The starting design was an antibody Fv modelled against the catalytic chain of chloroplast ferredoxin-thioredoxin reductase.

Target sequence: MKALQASTSYSFFSKSSSATLQRRTHRPQCVILSKVEPSDKSVEIMRKFSEQYARKSGTYFCVDKGVTSVVIKGLAEHKDSLGAPLCPCRYYDDKAAEATQGFWNCPCVPMRERKECHCMLFLTPENDFAGKDQTIGLDEIREVTANM

Starting design: VH: EVQLQQSGPELVQPGASVKISCKTSGYTNILQLFHWVKQSHGKSLEWIGGILELRGLTSYKQSFKDKATLTVDKSSSTAYMELNSLTSEDSAVYYCATDDLAYWGQGTLVTVSA VL: DILLTQSPAILSVSPGERVSFSCRASQSIEGNLHWFQQRINGSPRLLIEYASRLLSGIPSRFSGSGSGTDFTLTINSVESEDIADYYCQQSQTQPPTFGSGTKLEIK

A model of the two together, with the target as the first chain:
Amino acid sequence: MKALQASTSYSFFSKSSSATLQRRTHRPQCVILSKVEPSDKSVEIMRKFSEQYARKSGTYFCVDKGVTSVVIKGLAEHKDSLGAPLCPCRYYDDKAAEATQGFWNCPCVPMRERKECHCMLFLTPENDFAGKDQTIGLDEIREVTANM
Amino acid sequence: EVQLQQSGPELVQPGASVKISCKTSGYTNILQLFHWVKQSHGKSLEWIGGILELRGLTSYKQSFKDKATLTVDKSSSTAYMELNSLTSEDSAVYYCATDDLAYWGQGTLVTVSA
Amino acid sequence: DILLTQSPAILSVSPGERVSFSCRASQSIEGNLHWFQQRINGSPRLLIEYASRLLSGIPSRFSGSGSGTDFTLTINSVESEDIADYYCQQSQTQPPTFGSGTKLEIK
Repeated sequence: MKALQASTSYSFFSKSSSATLQRRTHRPQCVILSKVEPSDKSVEIMRKFSEQYARKSGTYFCVDKGVTSVVIKGLAEHKDSLGAPLCPCRYYDDKAAEATQGFWNCPCVPMRERKECHCMLFLTPENDFAGKDQTIGLDEIREVTANM
Repeated sequence: EVQLQQSGPELVQPGASVKISCKTSGYTNILQLFHWVKQSHGKSLEWIGGILELRGLTSYKQSFKDKATLTVDKSSSTAYMELNSLTSEDSAVYYCATDDLAYWGQGTLVTVSA
Repeated sequence: DILLTQSPAILSVSPGERVSFSCRASQSIEGNLHWFQQRINGSPRLLIEYASRLLSGIPSRFSGSGSGTDFTLTINSVESEDIADYYCQQSQTQPPTFGSGTKLEIK
């Protein structure tokens, strides 16, 4: 009975995501980029991907759709800035290098292999944080993240 | 650079409670998950639990569910762990960590003595 | 809970030697094994994630291998700064657990 439910949810706790959106202080050309809004096109792409992948992988969004919304926007921002949906929940010394290597590009290797999502975007049904939804609307994302 | 600063050492009597703080500064993750880890003198590391900064979702190791209470203050980027009903077995260094255990605080020594 | 058994408890080696640390899991954890270094009075430092993935800033003399239940951390040529305790940690199954540790001494 212990399928993947326990391992997936608690695995990402043990490897909790690092500071991913903000750069080290030595990146002056990105002074404003930490607050750059992702394009609407990229948000819609990542929103659709997230819904499709949740269904395909048999996983659910977090009970707190604020988590889902923040992560989708983070993926969209990375898609715009890096050309790849690098996991937004980790700190990277060199985001461009990580995005090229691909291990942490969503769906990351841990998620593809073990249903282990460090952003709590894709949660197995047994996960204490898993909600019951596999859908999230664009308006919902915008409303939840408007003050962020 | 992510930095985690923990509150200072605590010397407490058996039966008391203690509350340890862990404040992050520098680059922050869009989703901060604070882990807490215990290390008894001369022993290995033991995961206590974690708390998600956004709305305070928690997960605990079963053996700590009645011992530890995790809270977070998002406005100050500070996580807290309260340990109750202290005994000498609770004497340890307690760490907070983020980013999948990649960044650690300096540790907080808790000493429980009569 | 998954038990991680590290052996030996103490490794004593000369500078420049190759050293290997063993970690054995009580059940398969696939590749979900991570390695930490902890120097005296220091906090744990993540060296390797997912058995073999070296973190940025970690010297290339460190490497990791293994899958399933048997895992190895290797230091190709030990340096004096490598004096520390080394722990493995699994994240396959909640709760995450750590091994008992191996102390590296330099003679």

All structures here were computed, and every verdict on binding is a prediction drawn from the modelled interface, with nothing measured. Numbering is sequential along each chain, and binder residues are always marked heavy or light.

Heavy CDR1 and CDR2 laid aliphatic side chains over target Val67, Val70 and Val71, while heavy CDR3 reached target Arg90, Tyr91 and His118. Light Tyr50 sat among target Phe103, Trp104 and Pro110, and light CDR1 faced target Arg114 and Glu116. This design was the first template, meaning the best so far, from which each round was made.

## Round 1: heavy 33, 55 and 57

Heavy leucine 33 went to isoleucine, heavy arginine 55 to lysine and heavy leucine 57 to alanine. The first had no steady contact, the second formed a salt bridge with target Asp64, and the third rested on target Phe129.

The modelled interface deteriorated sharply. No reliable pose emerged, so contacts could not explain the loss.

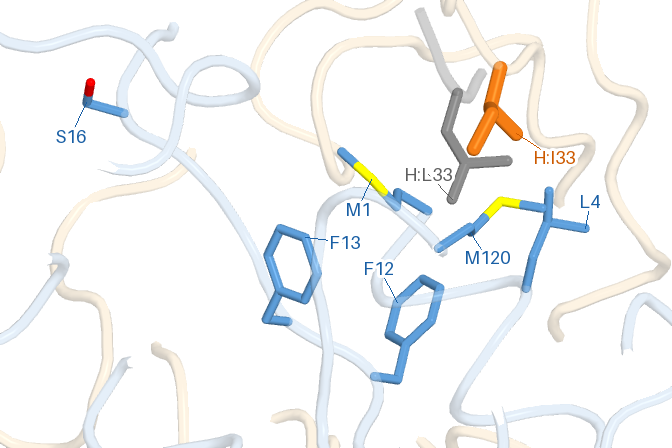
Heavy leucine 33 (gray) to isoleucine (orange), with target residues including Phe12, Phe13 and Met120 in blue. Only one of the repeated predictions is pictured each time, with dashes for its possible hydrogen bonds; only those that persist from model to model count as bonds in the text.

## Round 2: heavy 54 and 100, light 30 and 96

The mutations were heavy leucine 54 to methionine, heavy aspartate 100 to isoleucine, light glutamate 30 to tyrosine and light proline 96 to threonine. Heavy Leu54 had touched target Gly66 and Val67, heavy Asp100 had bonded to target Ser16, Arg90 and His118, and light Glu30 had met target Arg114.

The modelled interface held about level, and the template stayed. In a shifted pose, heavy Met54 met target Val67 and Val70, while light Tyr30 found no steady partner. Heavy Ile100 lay against target Arg90 and His118, suggesting that nonpolar contact could replace the polar bonds there.

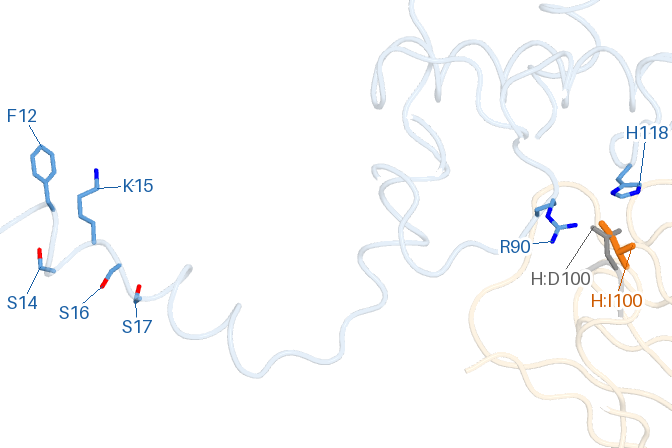
Heavy aspartate 100 to isoleucine, with target Lys15, Ser16, Arg90 and His118.

## Round 3: heavy 28, 55, 99 and 101

On the heavy chain, threonine 28 went to asparagine, arginine 55 to glycine, aspartate 99 to glycine and leucine 101 to phenylalanine. Heavy Arg55 had paired with target Asp64, and heavy Asp99 had contacted target Ser16, Arg90 and Tyr91. The others touched little.

The modelled interface was essentially unchanged, so nothing was kept. The Fv sat differently, with no new residue firmly engaged. That rearrangement may have offset the lost salt bridge.

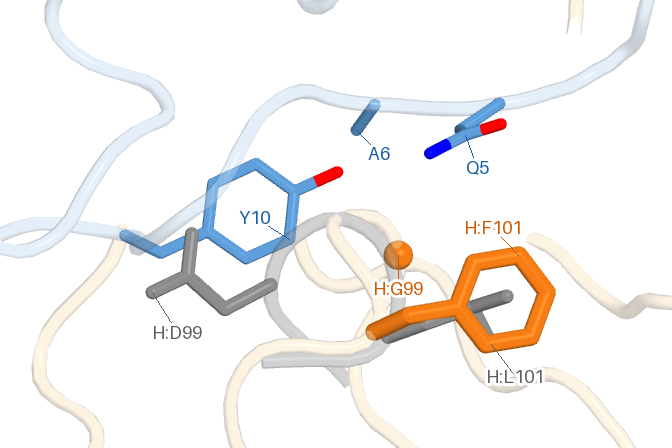
Heavy aspartate 99 to glycine and heavy leucine 101 to phenylalanine, with target Gln5, Ala6 and Tyr10 and the old binder overlaid on the new pose.

## Round 4: heavy 29, 57 and 58, light 94

This round took heavy asparagine 29 to leucine, heavy leucine 57 to alanine, heavy threonine 58 to methionine and light glutamine 94 to phenylalanine. Heavy Asn29 had hydrogen-bonded to the backbone of target Cys89, and heavy Leu57 had leaned on target Phe129. The other two only grazed the target.

Together they made the modelled interface deteriorate. Heavy Leu29 found target Tyr91 and light Phe94 found target Asp128, but heavy Asp100 lost its bonds to target Arg90 and His118. Leucine's side chain cannot hydrogen-bond, so the polar losses probably outweighed the new contacts.

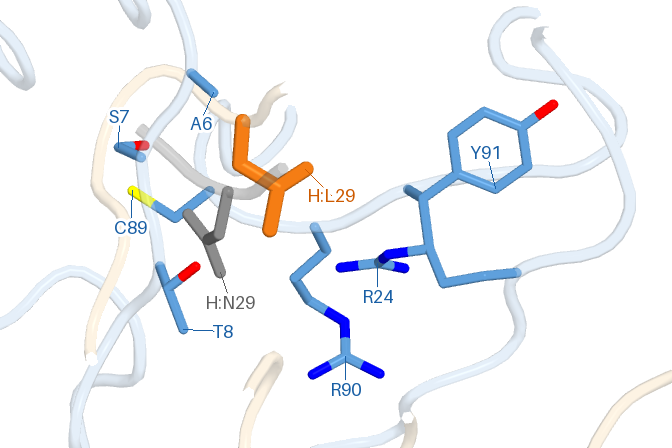
Heavy asparagine 29 to leucine, with target Cys89, Arg90 and Tyr91.

## Round 5: heavy 30 and 101, light 92

Heavy isoleucine 30 went to proline, heavy leucine 101 to phenylalanine and light glutamine 92 to leucine. Only the isoleucine had made substantial contact, with target Val70 and Pro88.

The modelled interface deteriorated. Light Leu92 reached target Arg114, but heavy Pro30 merely brushed target Val70. Proline may have cost hydrophobic contact and constrained the loop.

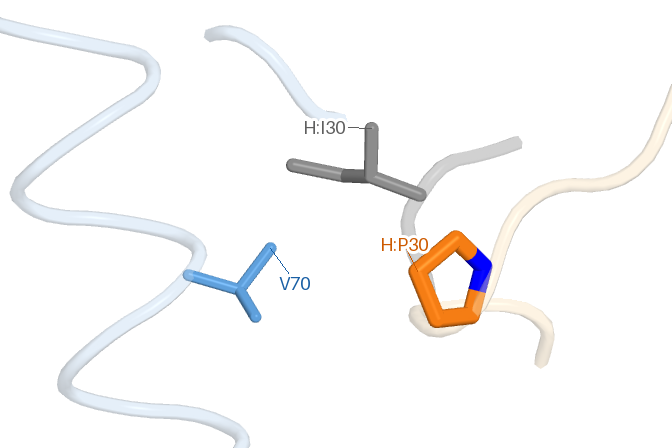
Heavy isoleucine 30 to proline, with target Val70 and the old binder overlaid on the new pose.

## Round 6: light 32

The sole mutation was light asparagine 32 to serine. The asparagine had lain against target Arg114 and hydrogen-bonded to target Glu116.

The modelled interface improved greatly, and this became the template. Light Ser32 hydrogen-bonded to both residues in a different pose. A small hydroxyl side chain can donate and accept, which likely suited this oppositely charged pair, though the repositioning may also have contributed.

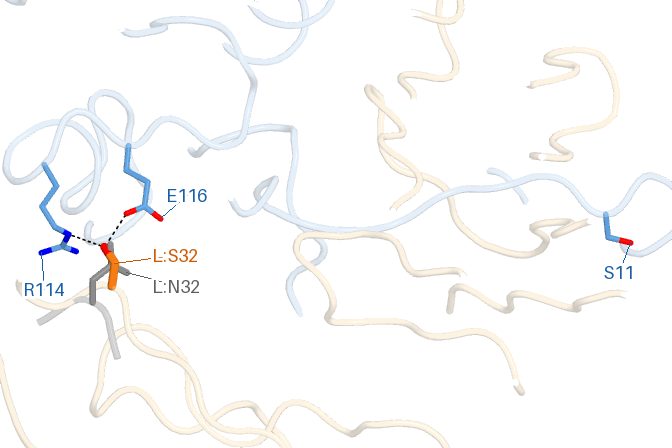
Light asparagine 32 to serine, with target Ser11, Arg114 and Glu116.

## Round 7: heavy 26 and 31, light 49 and 96

The mutations were heavy glycine 26 to aspartate, heavy leucine 31 to proline, light glutamate 49 to tyrosine and light proline 96 to isoleucine. Heavy Leu31 had nestled among target Val67, Cys89, Cys119 and Met120. Light Glu49 had paired with target Arg90, and light Pro96 had touched target Met1.

A large deterioration of the modelled interface followed. Heavy Pro31 reached only target Val67 and Val71, and heavy Tyr27 and Asn29 lost their hold on target Tyr91 and Cys89. Light Tyr49 met target Trp104 but gave up the salt bridge. Both that loss and a distorted heavy CDR1 were plausible causes.

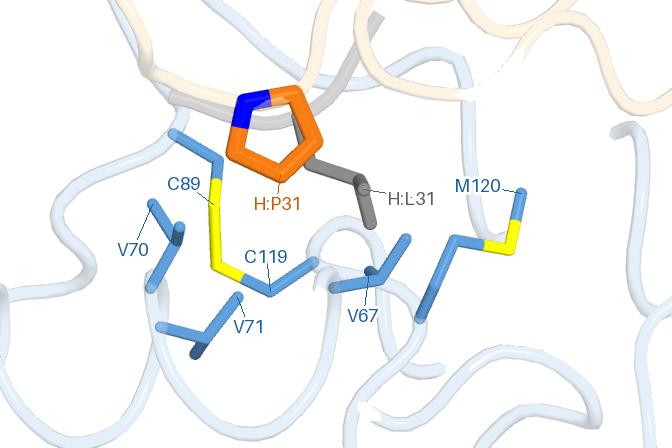
Heavy leucine 31 to proline, with target Val67, Val71, Cys89 and Met120.

## Round 8: heavy 27 and 31, light 32 and 53

Heavy tyrosine 27 went to leucine, heavy leucine 31 to phenylalanine, light serine 32 to aspartate and light arginine 53 to lysine. Their respective target partners had been Tyr91, the patch around Val67 and Cys89, the Arg114 and Glu116 pair, and Phe103.

Here the modelled interface deteriorated badly, although most nonpolar contacts survived. Light Asp32 formed a salt bridge with target Arg114 but sat near target Glu116, which lost its hydrogen bond to light Ser91. Repulsion between the carboxylates was a likely contributor.

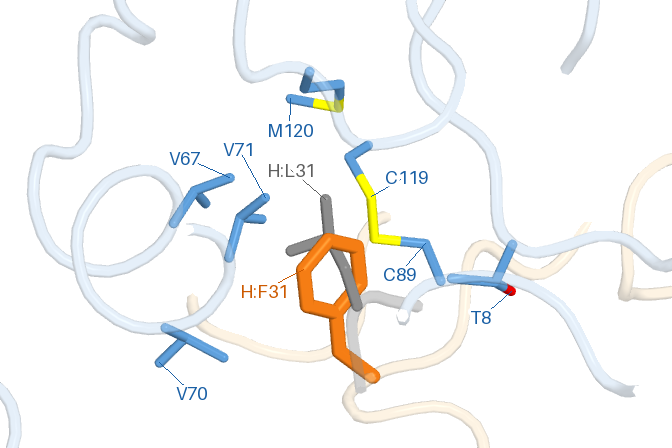
Heavy leucine 31 to phenylalanine, with target Val67, Val71, Cys89 and Cys119.

## Round 9: heavy 33, 58 and 100

On the heavy chain, leucine 33 went to arginine, threonine 58 to alanine and aspartate 100 to phenylalanine. The first two had only skimmed the target, while the aspartate had hydrogen-bonded to target Lys2 and His118.

The modelled interface improved, and all three entered the template. Heavy Phe100 lay against target Arg90, Trp104 and His118, whose flat groups suit an aromatic ring. With heavy Arg33 and Ala58 still marginal, the ring was the likeliest contributor, though it was not tested alone. The pose shifted too, moving heavy Asn29's hydrogen bond to the backbone of target Pro88.

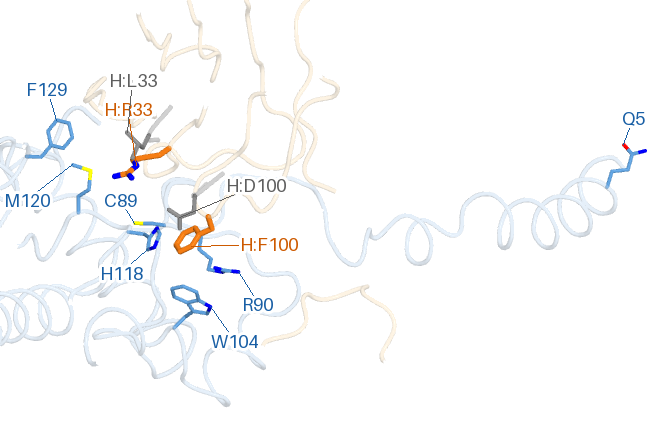
Heavy aspartate 100 to phenylalanine and heavy leucine 33 to arginine, with target Arg90, Trp104, His118 and Met120.

## Round 10: heavy 33, 99 and 103, light 92

This round took heavy arginine 33 to serine, heavy aspartate 99 to glycine, heavy tyrosine 103 to valine and light glutamine 92 to asparagine. Only the tyrosine had a firm partner, target Tyr91.

The modelled interface deteriorated steeply. Heavy Val103 kept that contact and heavy Ser33 bonded to the backbone of target Phe13. However, heavy Ser59 left target Phe129 and light Ser91 lost its bond to target Glu116, so the damage may have come through the shifted pose.

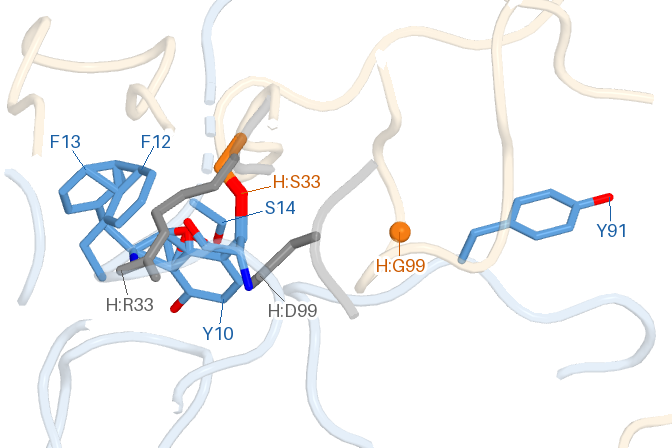
Heavy arginine 33 to serine and heavy aspartate 99 to glycine, with target Phe12, Phe13 and Tyr91 and the old binder overlaid on the new pose.

## Round 11: heavy 30, 33, 99 and 100

The heavy mutations were isoleucine 30 to proline, arginine 33 to threonine, aspartate 99 to glycine and phenylalanine 100 to glycine. The isoleucine had touched target Leu33, and the phenylalanine target Arg90, Trp104 and His118.

With these changes the modelled interface deteriorated. None of the replacements made firm contact, and light Ser32 and Ser91 both lost bonds to target Glu116. Removing the ring probably hurt, and adjacent glycines may have loosened the loop.

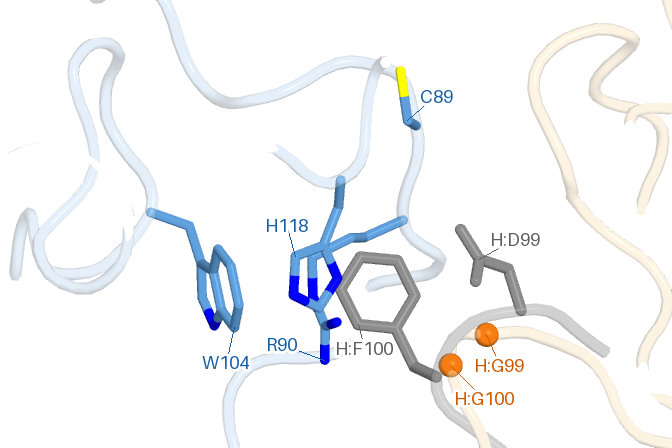
Heavy phenylalanine 100 and aspartate 99, each to glycine, with target Cys89, Arg90, Trp104 and His118.

## Round 12: heavy 26

Heavy glycine 26, which had no lasting contact, went to methionine.

The modelled interface stayed about the same, and the template stood. Methionine found no partner either, which probably explained the result, although heavy Phe100 slipped off target Arg90.

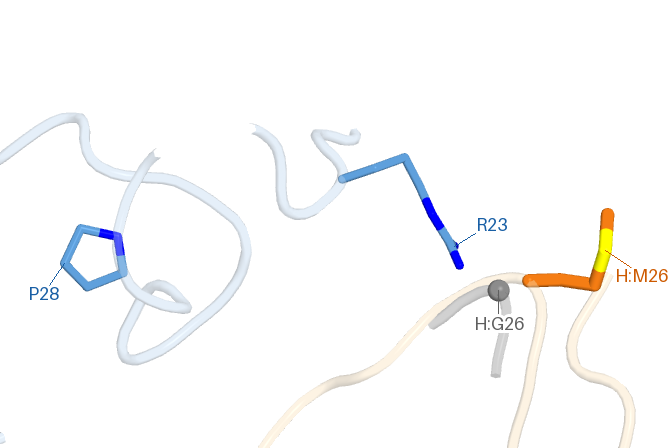
Heavy glycine 26 to methionine, with target Arg23 and Pro28.

## Round 13: heavy 28 and 99, light 31 and 95

Heavy threonine 28 went to asparagine, heavy aspartate 99 to serine, light glycine 31 to lysine and light proline 95 to lysine. The threonine had touched target Cys30, and the others little or nothing.

The modelled interface improved, and all four were carried forward. Heavy Ser99 hydrogen-bonded to the backbone of target Tyr91, and light Lys95 formed a salt bridge with target Asp128. Heavy Asn28 met target Ile32, while light Lys31 only grazed target Arg114. Polar bonds from formerly idle positions plausibly helped, but no mutation was isolated.

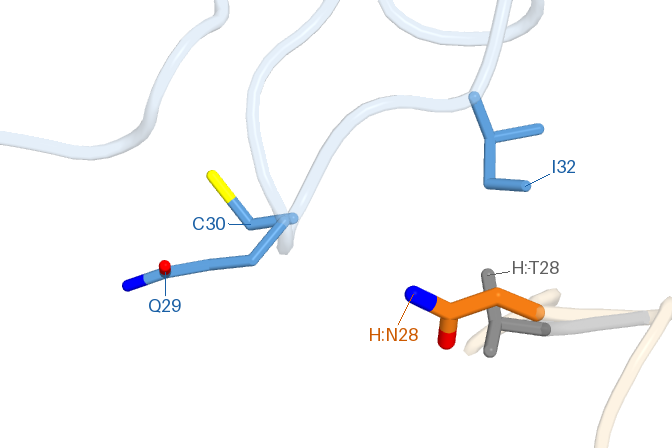
Heavy threonine 28 to asparagine, with target Gln29, Cys30 and Ile32.

## Round 14: light 30

Light glutamate 30, which had a salt bridge with target Arg114, went to aspartate.

Little changed in the modelled interface, and the glutamate was retained. The shorter acid still touched the arginine without bridging to it, suggesting that this bridge mattered little.

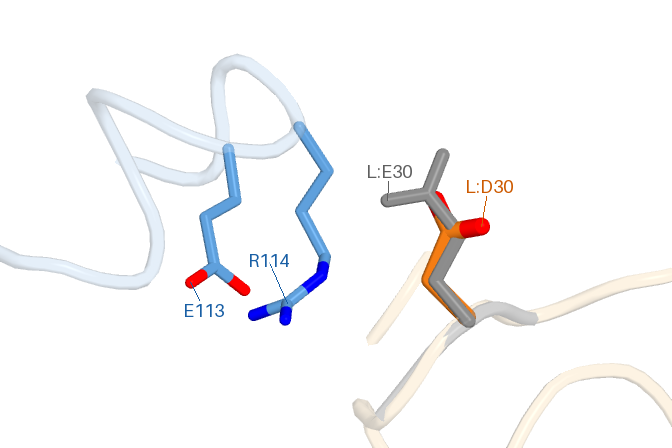
Light glutamate 30 to aspartate, with target Glu113 and Arg114.

## What the predictions favored

The best design came from round 13, with a modelled interface greatly improved over the start and a confidently predicted pose. It carried heavy Asn28, Arg33, Ala58, Ser99 and Phe100, and light Lys31, Ser32 and Lys95.

Final design: VH: EVQLQQSGPELVQPGASVKISCKTSGYNNILQRFHWVKQSHGKSLEWIGGILELRGLASYKQSFKDKATLTVDKSSSTAYMELNSLTSEDSAVYYCATSFLAYWGQGTLVTVSA VL: DILLTQSPAILSVSPGERVSFSCRASQSIEKSLHWFQQRINGSPRLLIEYASRLLSGIPSRFSGSGSGTDFTLTINSVESEDIADYYCQQSQTQKPTFGSGTKLEIK

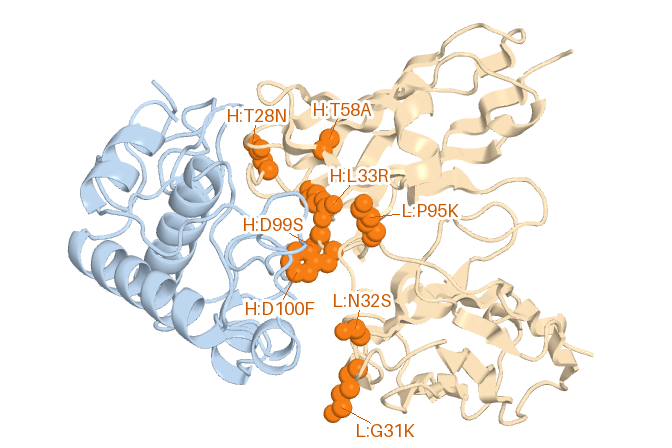
The final complex, with the target pale blue, the binder pale orange and side chains that differ from the start as orange spheres.

The predictions most clearly favored a small, neutral hydrogen-bonding residue at light 32, facing target Arg114 and Glu116. Grouped mutations gave less direct support for an aromatic at heavy 100 against target Arg90, Trp104 and His118, a small polar residue at heavy 99 by target Tyr91, and a positive charge at light 95 near target Asp128.

The favored design also kept aliphatic residues at heavy 30, 31, 52 and 54 over the target's valine-rich helix, heavy Leu57 on target Phe129, and heavy Asn29 bonded to the target backbone. Light Glu49 stayed paired with target Arg90, and light Tyr50 against target Phe103 and Trp104.

The changes to avoid, each seen only alongside others, were proline at heavy 30 or 31, a nonpolar residue at heavy 29, alanine at heavy 57, glycine at heavy 100, and an acid at light 32 beside target Glu116.